Side-chain swaps in a minibinder against a Kribbella STAS domain protein

The target was a STAS domain-containing protein from Kribbella.

Target sequence: MVRVAGQVDGVTASAFETELKRVITTKLPKLVVDLRRVTVMEPAGIDVLAEAHNLAVKHGGWVRTSGAAKWLVDLIRSIGPDHYPTLAEALPAYRRAI

Starting binder sequence: DIEELIAELARSDDAEERAFAANVGRWYRKISRPGISPERRAKLVRQLLILVRGFVESGGNPEAAQLWQALVRAFPRELQ

In silico complex, binder last:
């Protein structure tokens, strides 16, 4: 799980990208990005999510998102990742328990 | 005018409308930057249209609907 806070812009998107790629390639290619504390998502952040999802799929996994503002959800879904209202709903353990 | 509609949303009493306006404003400024490639601009415009439509469909307001219409008028090819 990766939590993101504040503004995802051209400066912060590079660090965001590096962290997501690191998790996908060196740990498990199945990852939830928690967006509850994101106040601004610029185009660079959307590009990072799309690229991370594609990379995860190539490694047999996925990228999911949770907690995004309602108006951002359709854009996120248009680039690959699924979206869930809460972090818990995005996790495989929650899905099995119901 | 697109910029005026964004500014009206940014002054809203509703925090979600203010956050939406802040985000749209950043996207619109990038679309308007000198030197942006036509391909990058078209991609950003299509994504901005998805963003604004999502807000209108989630219960928006008259200003958001006007913003949608202004964007469609300004960028008719990208909607397709």
């Amino acid at each position: 799980m990766v939590r993101v806070a504040g503004q995802v812009d051209g400066v912060t998107a590079s660090a965001f990208e590096t962290e997501l790629k690191r998790v996908i390639t060196t740990k498990l290619p199945k990852l939830v990005v928690d967006l509850r504390r994101v106040t601004v998502m610029e185009p660079a952040g959307i590009d990072v999510l799309a690229e991370a999802h594609n990379l995860a799929v190539k490694h047999g996994g996925w990228v999911r998102t949770s907690g995004a503002a309602k108006w951002l959800v359709d854009l996120i879904r248009s680039i690959g990742p699924d979206h869930y209202p809460t972090l818990a709903e995005a996790l495989p353990a929650y899905r099995r328990a119901i | 005018d697109i910029e005026e509609l964004i500014a009206e949303l940014a002054r809203s009493d509703d925090a979600e409308e203010r956050a939406f306006a802040a985000n749209v404003g950043r996207w619109y400024r990038k679309i308007s930057r000198p030197g942006i490639s036509p391909e990058r601009r078209a991609k950003l415009v299509r994504q901005l249209l998805i963003l604004v439509r999502g807000f209108v469909e989630s219960g928006g307001n008259p200003e958001a609907a006007q913003l949608w219409q202004a964007l469609v008028r300004a960028f008719p090819r990208e909607l397709q």

Every structure and every effect on binding described here came from computation, not experiment.

The first round evaluated L51Y with F55M, and the prediction was strongly unfavorable against the parent, here the starting design. In the binder's third helix, Leu51 had nestled against target Trp71, Leu72 and Leu75, with Phe55 also touching Trp71. The variant could not be placed reliably. Tyrosine may have been too bulky for this hydrophobic patch, although either swap could have contributed.

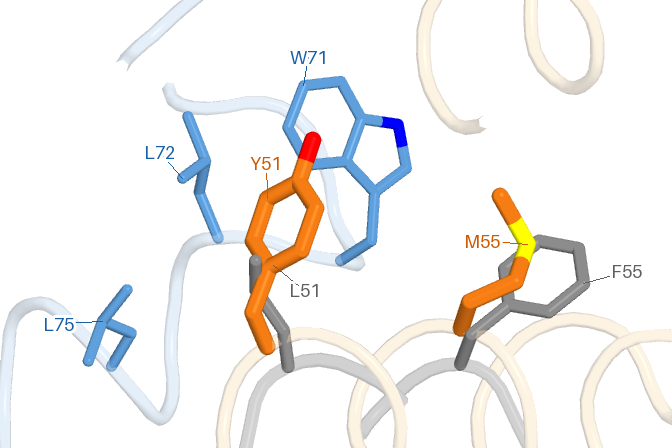
L51Y and F55M beside target Trp71, Leu72 and Leu75, with old side chains gray, new ones orange and target residues blue. Dashes in these pictures mark polar contacts in a single prediction; the description keeps to bonds found in a majority of the models.

The variant carrying A19G and K30E, both in the second helix, was predicted to bind about as tightly as the parent. Binder position 19 only grazed target Trp71 either way. Glu30 kept the lysine's contact with target Pro43 but lost its salt bridge to Glu42, while binder Asn23 gained a hydrogen bond to the target's Thr39 backbone. The salt bridge appeared dispensable.

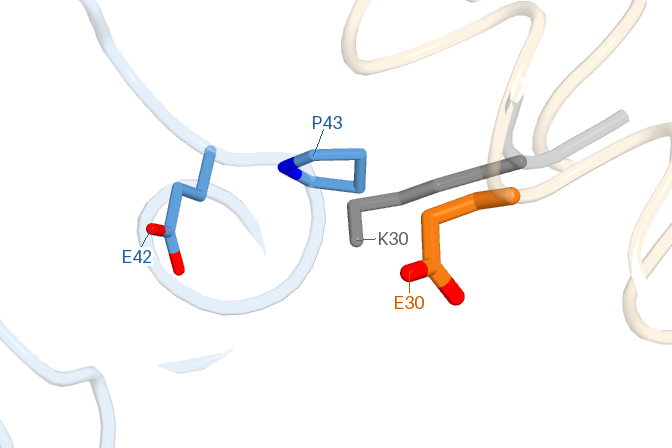
K30E beside target Glu42 and Pro43.

Incorporating E16H and R40M was expected to leave affinity essentially unchanged. In the second helix, His16 scarcely reached target Trp71, against which the glutamate had rested. In the third, Met40 gave up the arginine's salt bridge to target Asp47. Neither interaction seemed essential.

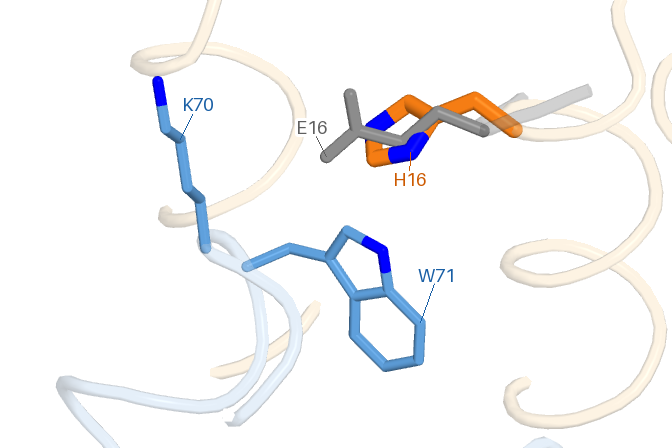
E16H near target Lys70 and Trp71.

Following N23H and K43R, the target was predicted to be bound about as well as by the parent. Binder His23 preserved the asparagine's hydrogen bond to the target's Met41 backbone and its contacts with Val40 and Trp71, while Arg43 lost the lysine's salt bridge to target Asp47. Nearby gains and losses may have canceled out.

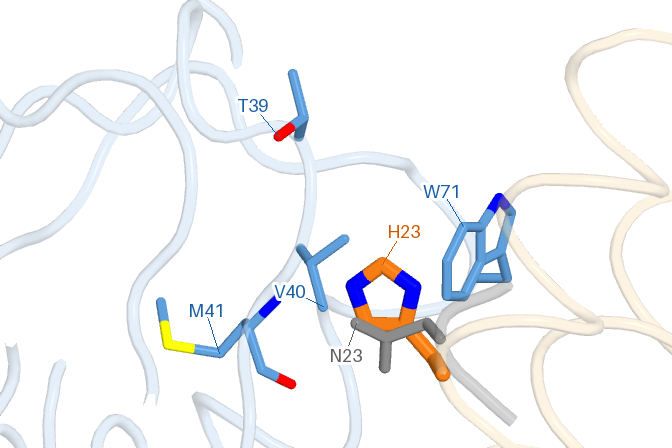
N23H among target Thr39, Val40, Met41 and Trp71.

The computed call on K30R with G54M was unfavorable. Binder Arg30 retained the salt bridge to target Glu42 but not the packing against Glu42 and Pro43. In the third helix, Met54 pressed against target Trp71 and Asp74, which glycine had hardly touched. A long nonpolar chain may have fitted poorly beside that carboxylate.

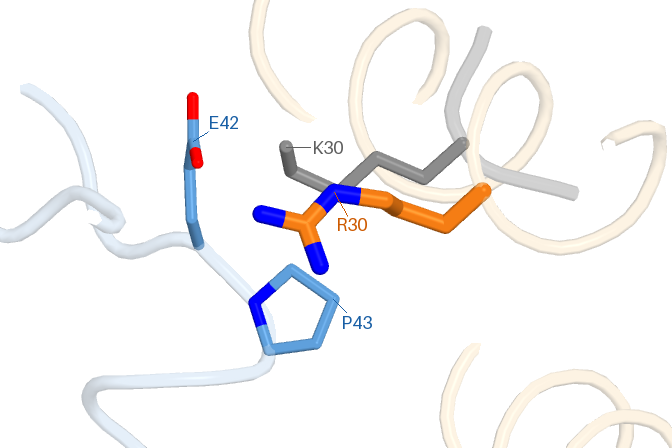
K30R beside target Glu42 and Pro43.

With G54S and W68E, the complex was modelled as tighter than the parent's. Binder Ser54 lay against target Trp71 and Asp74 and hydrogen-bonded to the aspartate, a natural partner for a small hydroxyl. Binder Ser58 also reached target Lys70, and Asn23 bonded to the Thr39 backbone. Position 68, in the fourth helix, made no lasting target contact before or after, so serine was the likelier cause, though it was not tested alone. This variant became the parent.

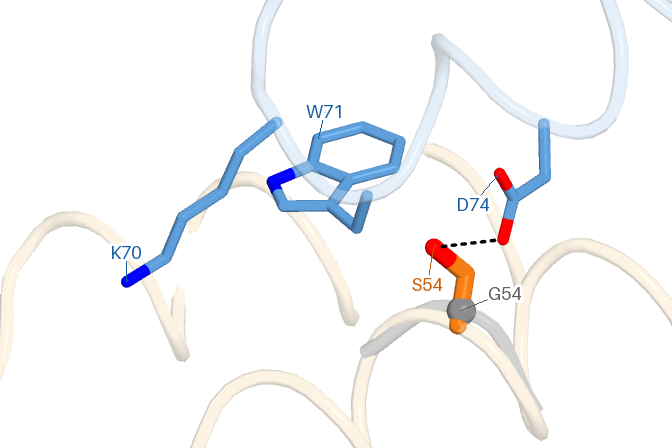
G54S with target Lys70, Trp71 and Asp74.

Introducing N23D and L51F was predicted to reduce affinity sharply, and no dependable binding arrangement emerged. Binder Asn23 had hydrogen-bonded to the target backbone at Thr39 and Met41, and aspartate lacks its amide donor. Phenylalanine again put a ring where Leu51 had fitted. Either swap could have been disruptive.

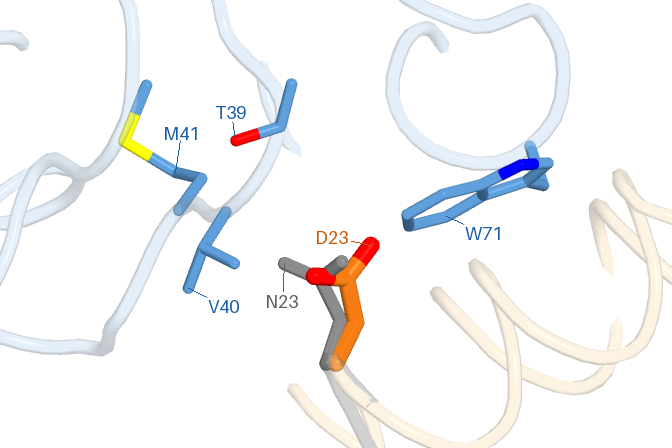
N23D, laid onto the parent's pose, near target Thr39, Val40, Met41 and Trp71.

After R26N and S54V, predicted binding was far worse than the parent's. From the second helix, Arg26 had hydrogen-bonded to target Gln7, rested on Val40 and formed a salt bridge with Glu42; the shorter asparagine merely touched Glu42. Binder Val54 kept the serine's packing but could not hydrogen-bond to target Asp74. Both swaps removed polar links, and their costs could not be separated.

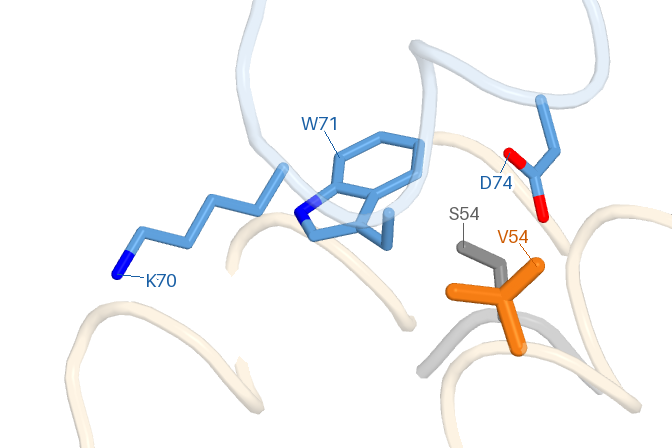
S54V with target Lys70, Trp71 and Asp74.

F20L with L51E drew a strongly unfavorable prediction, with no convincing placement on the target. Phe20, in the second helix, had leaned on target Trp71, and leucine offered less surface. Binder Glu51 would have brought a charge into the hydrophobic patch, probably a costly burial.

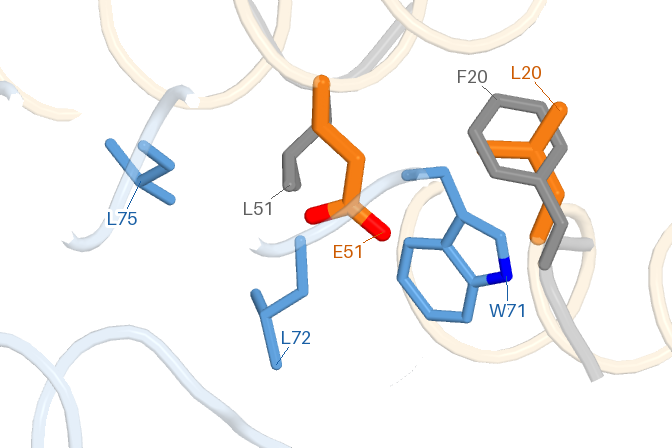
L51E and F20L, laid onto the parent's pose, near target Trp71, Leu72 and Leu75.

The N23R and S58A variant was predicted to bind less tightly than the parent. Binder Arg23 still touched target Trp71 but lost the backbone hydrogen bonds, and Ala58, in the third helix, no longer reached target Lys70. Binder Glu16 and Phe20 also left Trp71, and Arg26 lost its salt bridge, suggesting that the long arginine displaced the second helix.

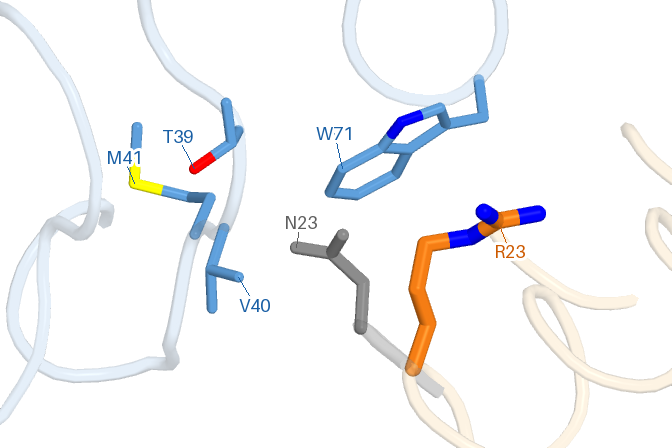
N23R among target Thr39, Val40, Met41 and Trp71.

Incorporating L44A and F55L was expected to lower affinity greatly. These smaller third-helix side chains lost their respective contacts with target Pro43 and Trp71. The links from binder Arg40 to target Asp47 and from Ser58 to Lys70 also disappeared, as though the helix had loosened at both ends.

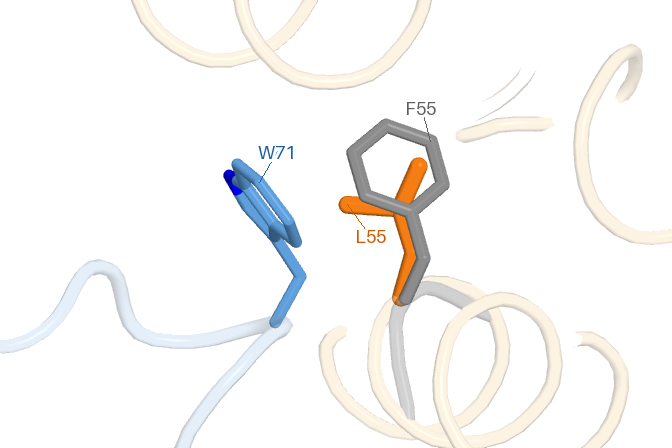
F55L beside target Trp71.

Following E16H and I50M, the target was modelled as bound about as well as before. Binder His16 lost both the Trp71 contact and a salt bridge that glutamate made with target Lys70 in this parent. In the third helix, Met50 kept the isoleucine's contacts with target Asp74 and Leu75 and extended to Ser78, without evident net gain.

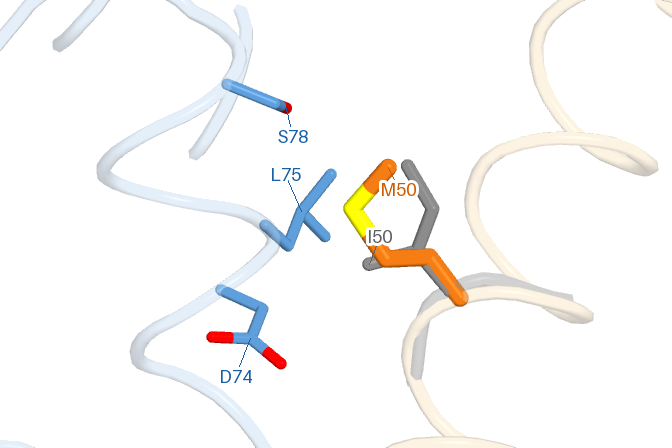
I50M with target Asp74, Leu75 and Ser78.

The computed verdict on F55M with E57Y was neutral. Binder Met55 maintained contact with target Trp71. Tyr57 removed a negative charge from beside target Asp74 but made no lasting contact itself. The tolerance of methionine here pointed to L51Y as the main problem in the first round.

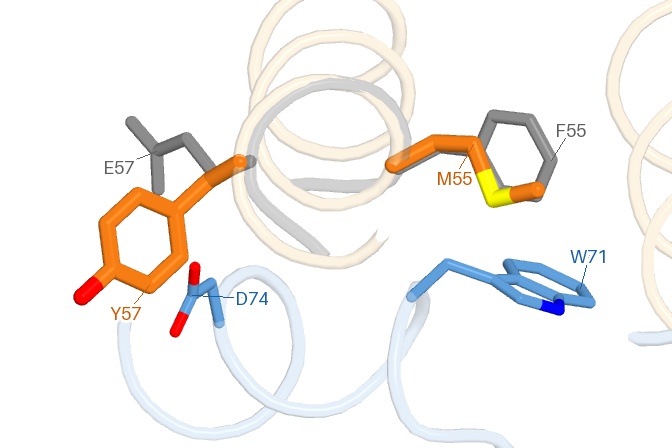
F55M and E57Y near target Trp71 and Asp74.

The complex with E16L and F55L was predicted to be about as tight as the parent's. Binder Leu16 traded the salt bridge for packing against target Lys70 and still touched Trp71, while Leu55 again lost hold of Trp71. This implicated L44A in the earlier large loss, unless Leu16 was compensating here.

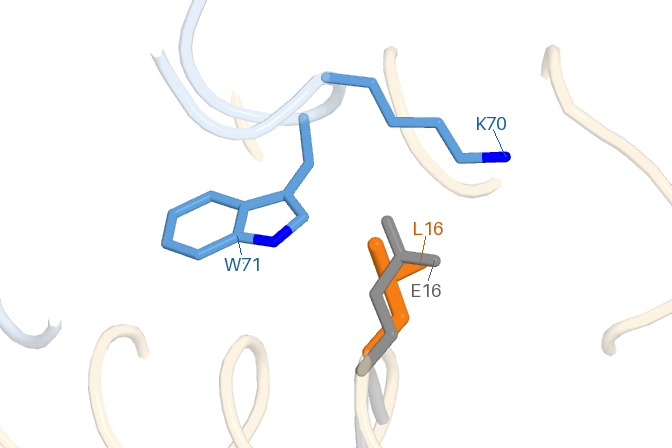
E16L with target Lys70 and Trp71.

Introducing A22E and L51I was predicted to boost affinity. In the second helix, Glu22 reached target Val40, which alanine had not, presumably using its methylene groups. Binder Ile51 preserved the contacts with target Trp71, Leu72 and Leu75, keeping leucine's size and nonpolar character in a different shape. The gain could not be assigned to either swap, and both entered the new parent.

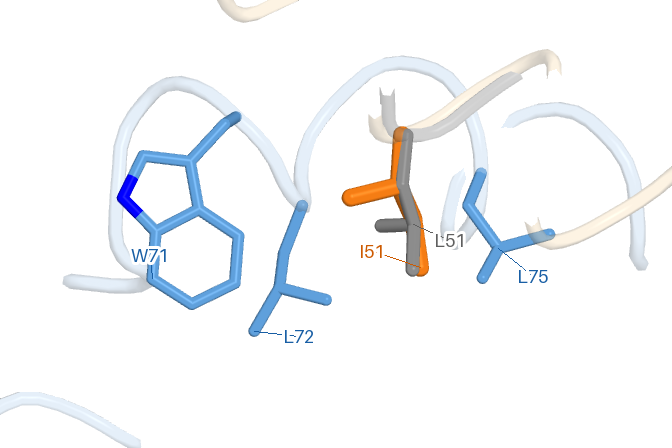
L51I against target Trp71, Leu72 and Leu75.

After I50H and F55E, the target was expected to be bound far less well. Binder His50 still touched target Asp74 and Leu75, but with a more polar side chain. Glu55 exchanged the Trp71 contact for a salt bridge to target Lys70, and binder Arg26 lost its hydrogen bond to Gln7. The new ion pair apparently could not offset making this face less hydrophobic.

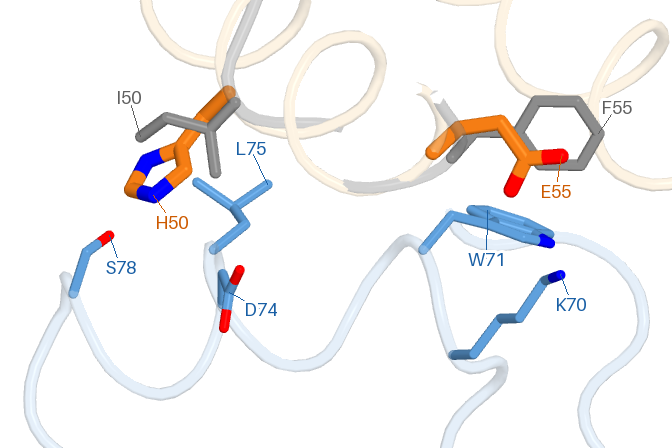
I50H and F55E near target Lys70, Trp71, Asp74, Leu75 and Ser78.

A19Q with K30I received a favorable prediction. Where alanine had only brushed target Trp71, binder Gln19 rested against Thr39 and Trp71 and hydrogen-bonded to the backbone of Val38 and Thr39. An amide suits such a loop, whose backbone groups are available for pairing. Binder Ile30 gave up the salt bridge but lay against target Glu42 and Pro43. Either swap may have helped, and both were carried forward.

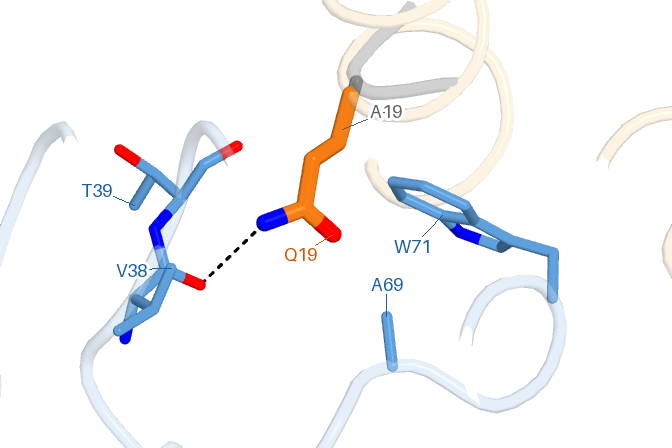
A19Q with target Val38, Thr39, Ala69 and Trp71.

The variant with I30R and K43R was predicted to bind less tightly than the parent. Binder Arg30 restored the salt bridge to target Glu42 and still touched Pro43, but lost isoleucine's packing against Glu42. Arg43 kept the lysine's salt bridge to target Asp47. K43R had appeared in a neutral round, whereas both Arg30 variants fared worse, so position 30 was the likelier cause.

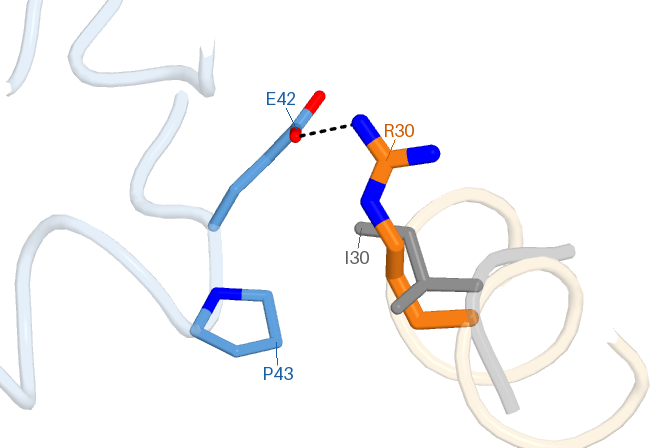
I30R beside target Glu42 and Pro43.

The best design overall carried A19Q, A22E, K30I, L51I, G54S and W68E. It was predicted to bind far better than the starting design, through a confidently modelled interface.

Final binder sequence: DIEELIAELARSDDAEERQFAENVGRWYRIISRPGISPERRAKLVRQLLIIVRSFVESGGNPEAAQLEQALVRAFPRELQ

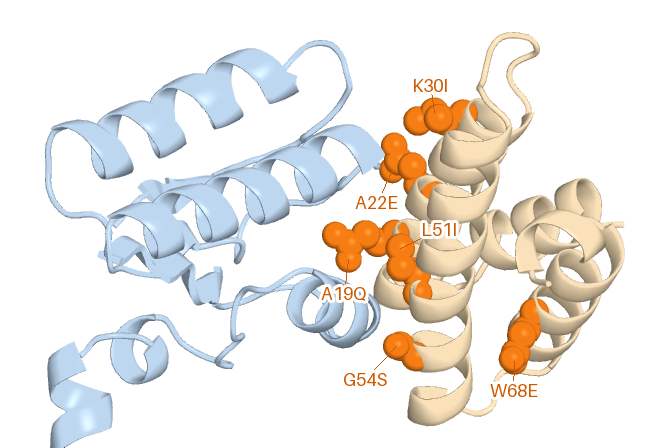
The whole final complex, with the target pale blue, the binder pale orange and side chains that differ from the start as orange spheres.

The predictions favored a binder that covered the target's Trp71, Leu72 and Leu75 with nonpolar side chains. Binder position 51 did best with isoleucine or leucine, and every variant with a ring or charge there lost its placement. Phe20, Ile50 and Phe55 surrounded it, with methionine tolerated at 50 and 55, but not His50 and Glu55 together. Beside target Asp74, position 54 favored a small hydrogen-bond donor over valine or methionine.

Along the target's loop from Val38 to Glu42, the models favored neutral side chains that bonded to the backbone: glutamine at binder position 19, asparagine or histidine at 23, and Trp27, which was never varied. Arg26 appeared worth keeping for target Gln7 and Glu42, as did Leu44 and Ile30 over Pro43. Variants with arginine at 23 or 30, or aspartate at 23, fared worse, while individual salt bridges from positions 16, 30, 40 and 43 seemed expendable. Because all swaps came in pairs, these preferences remained inferences.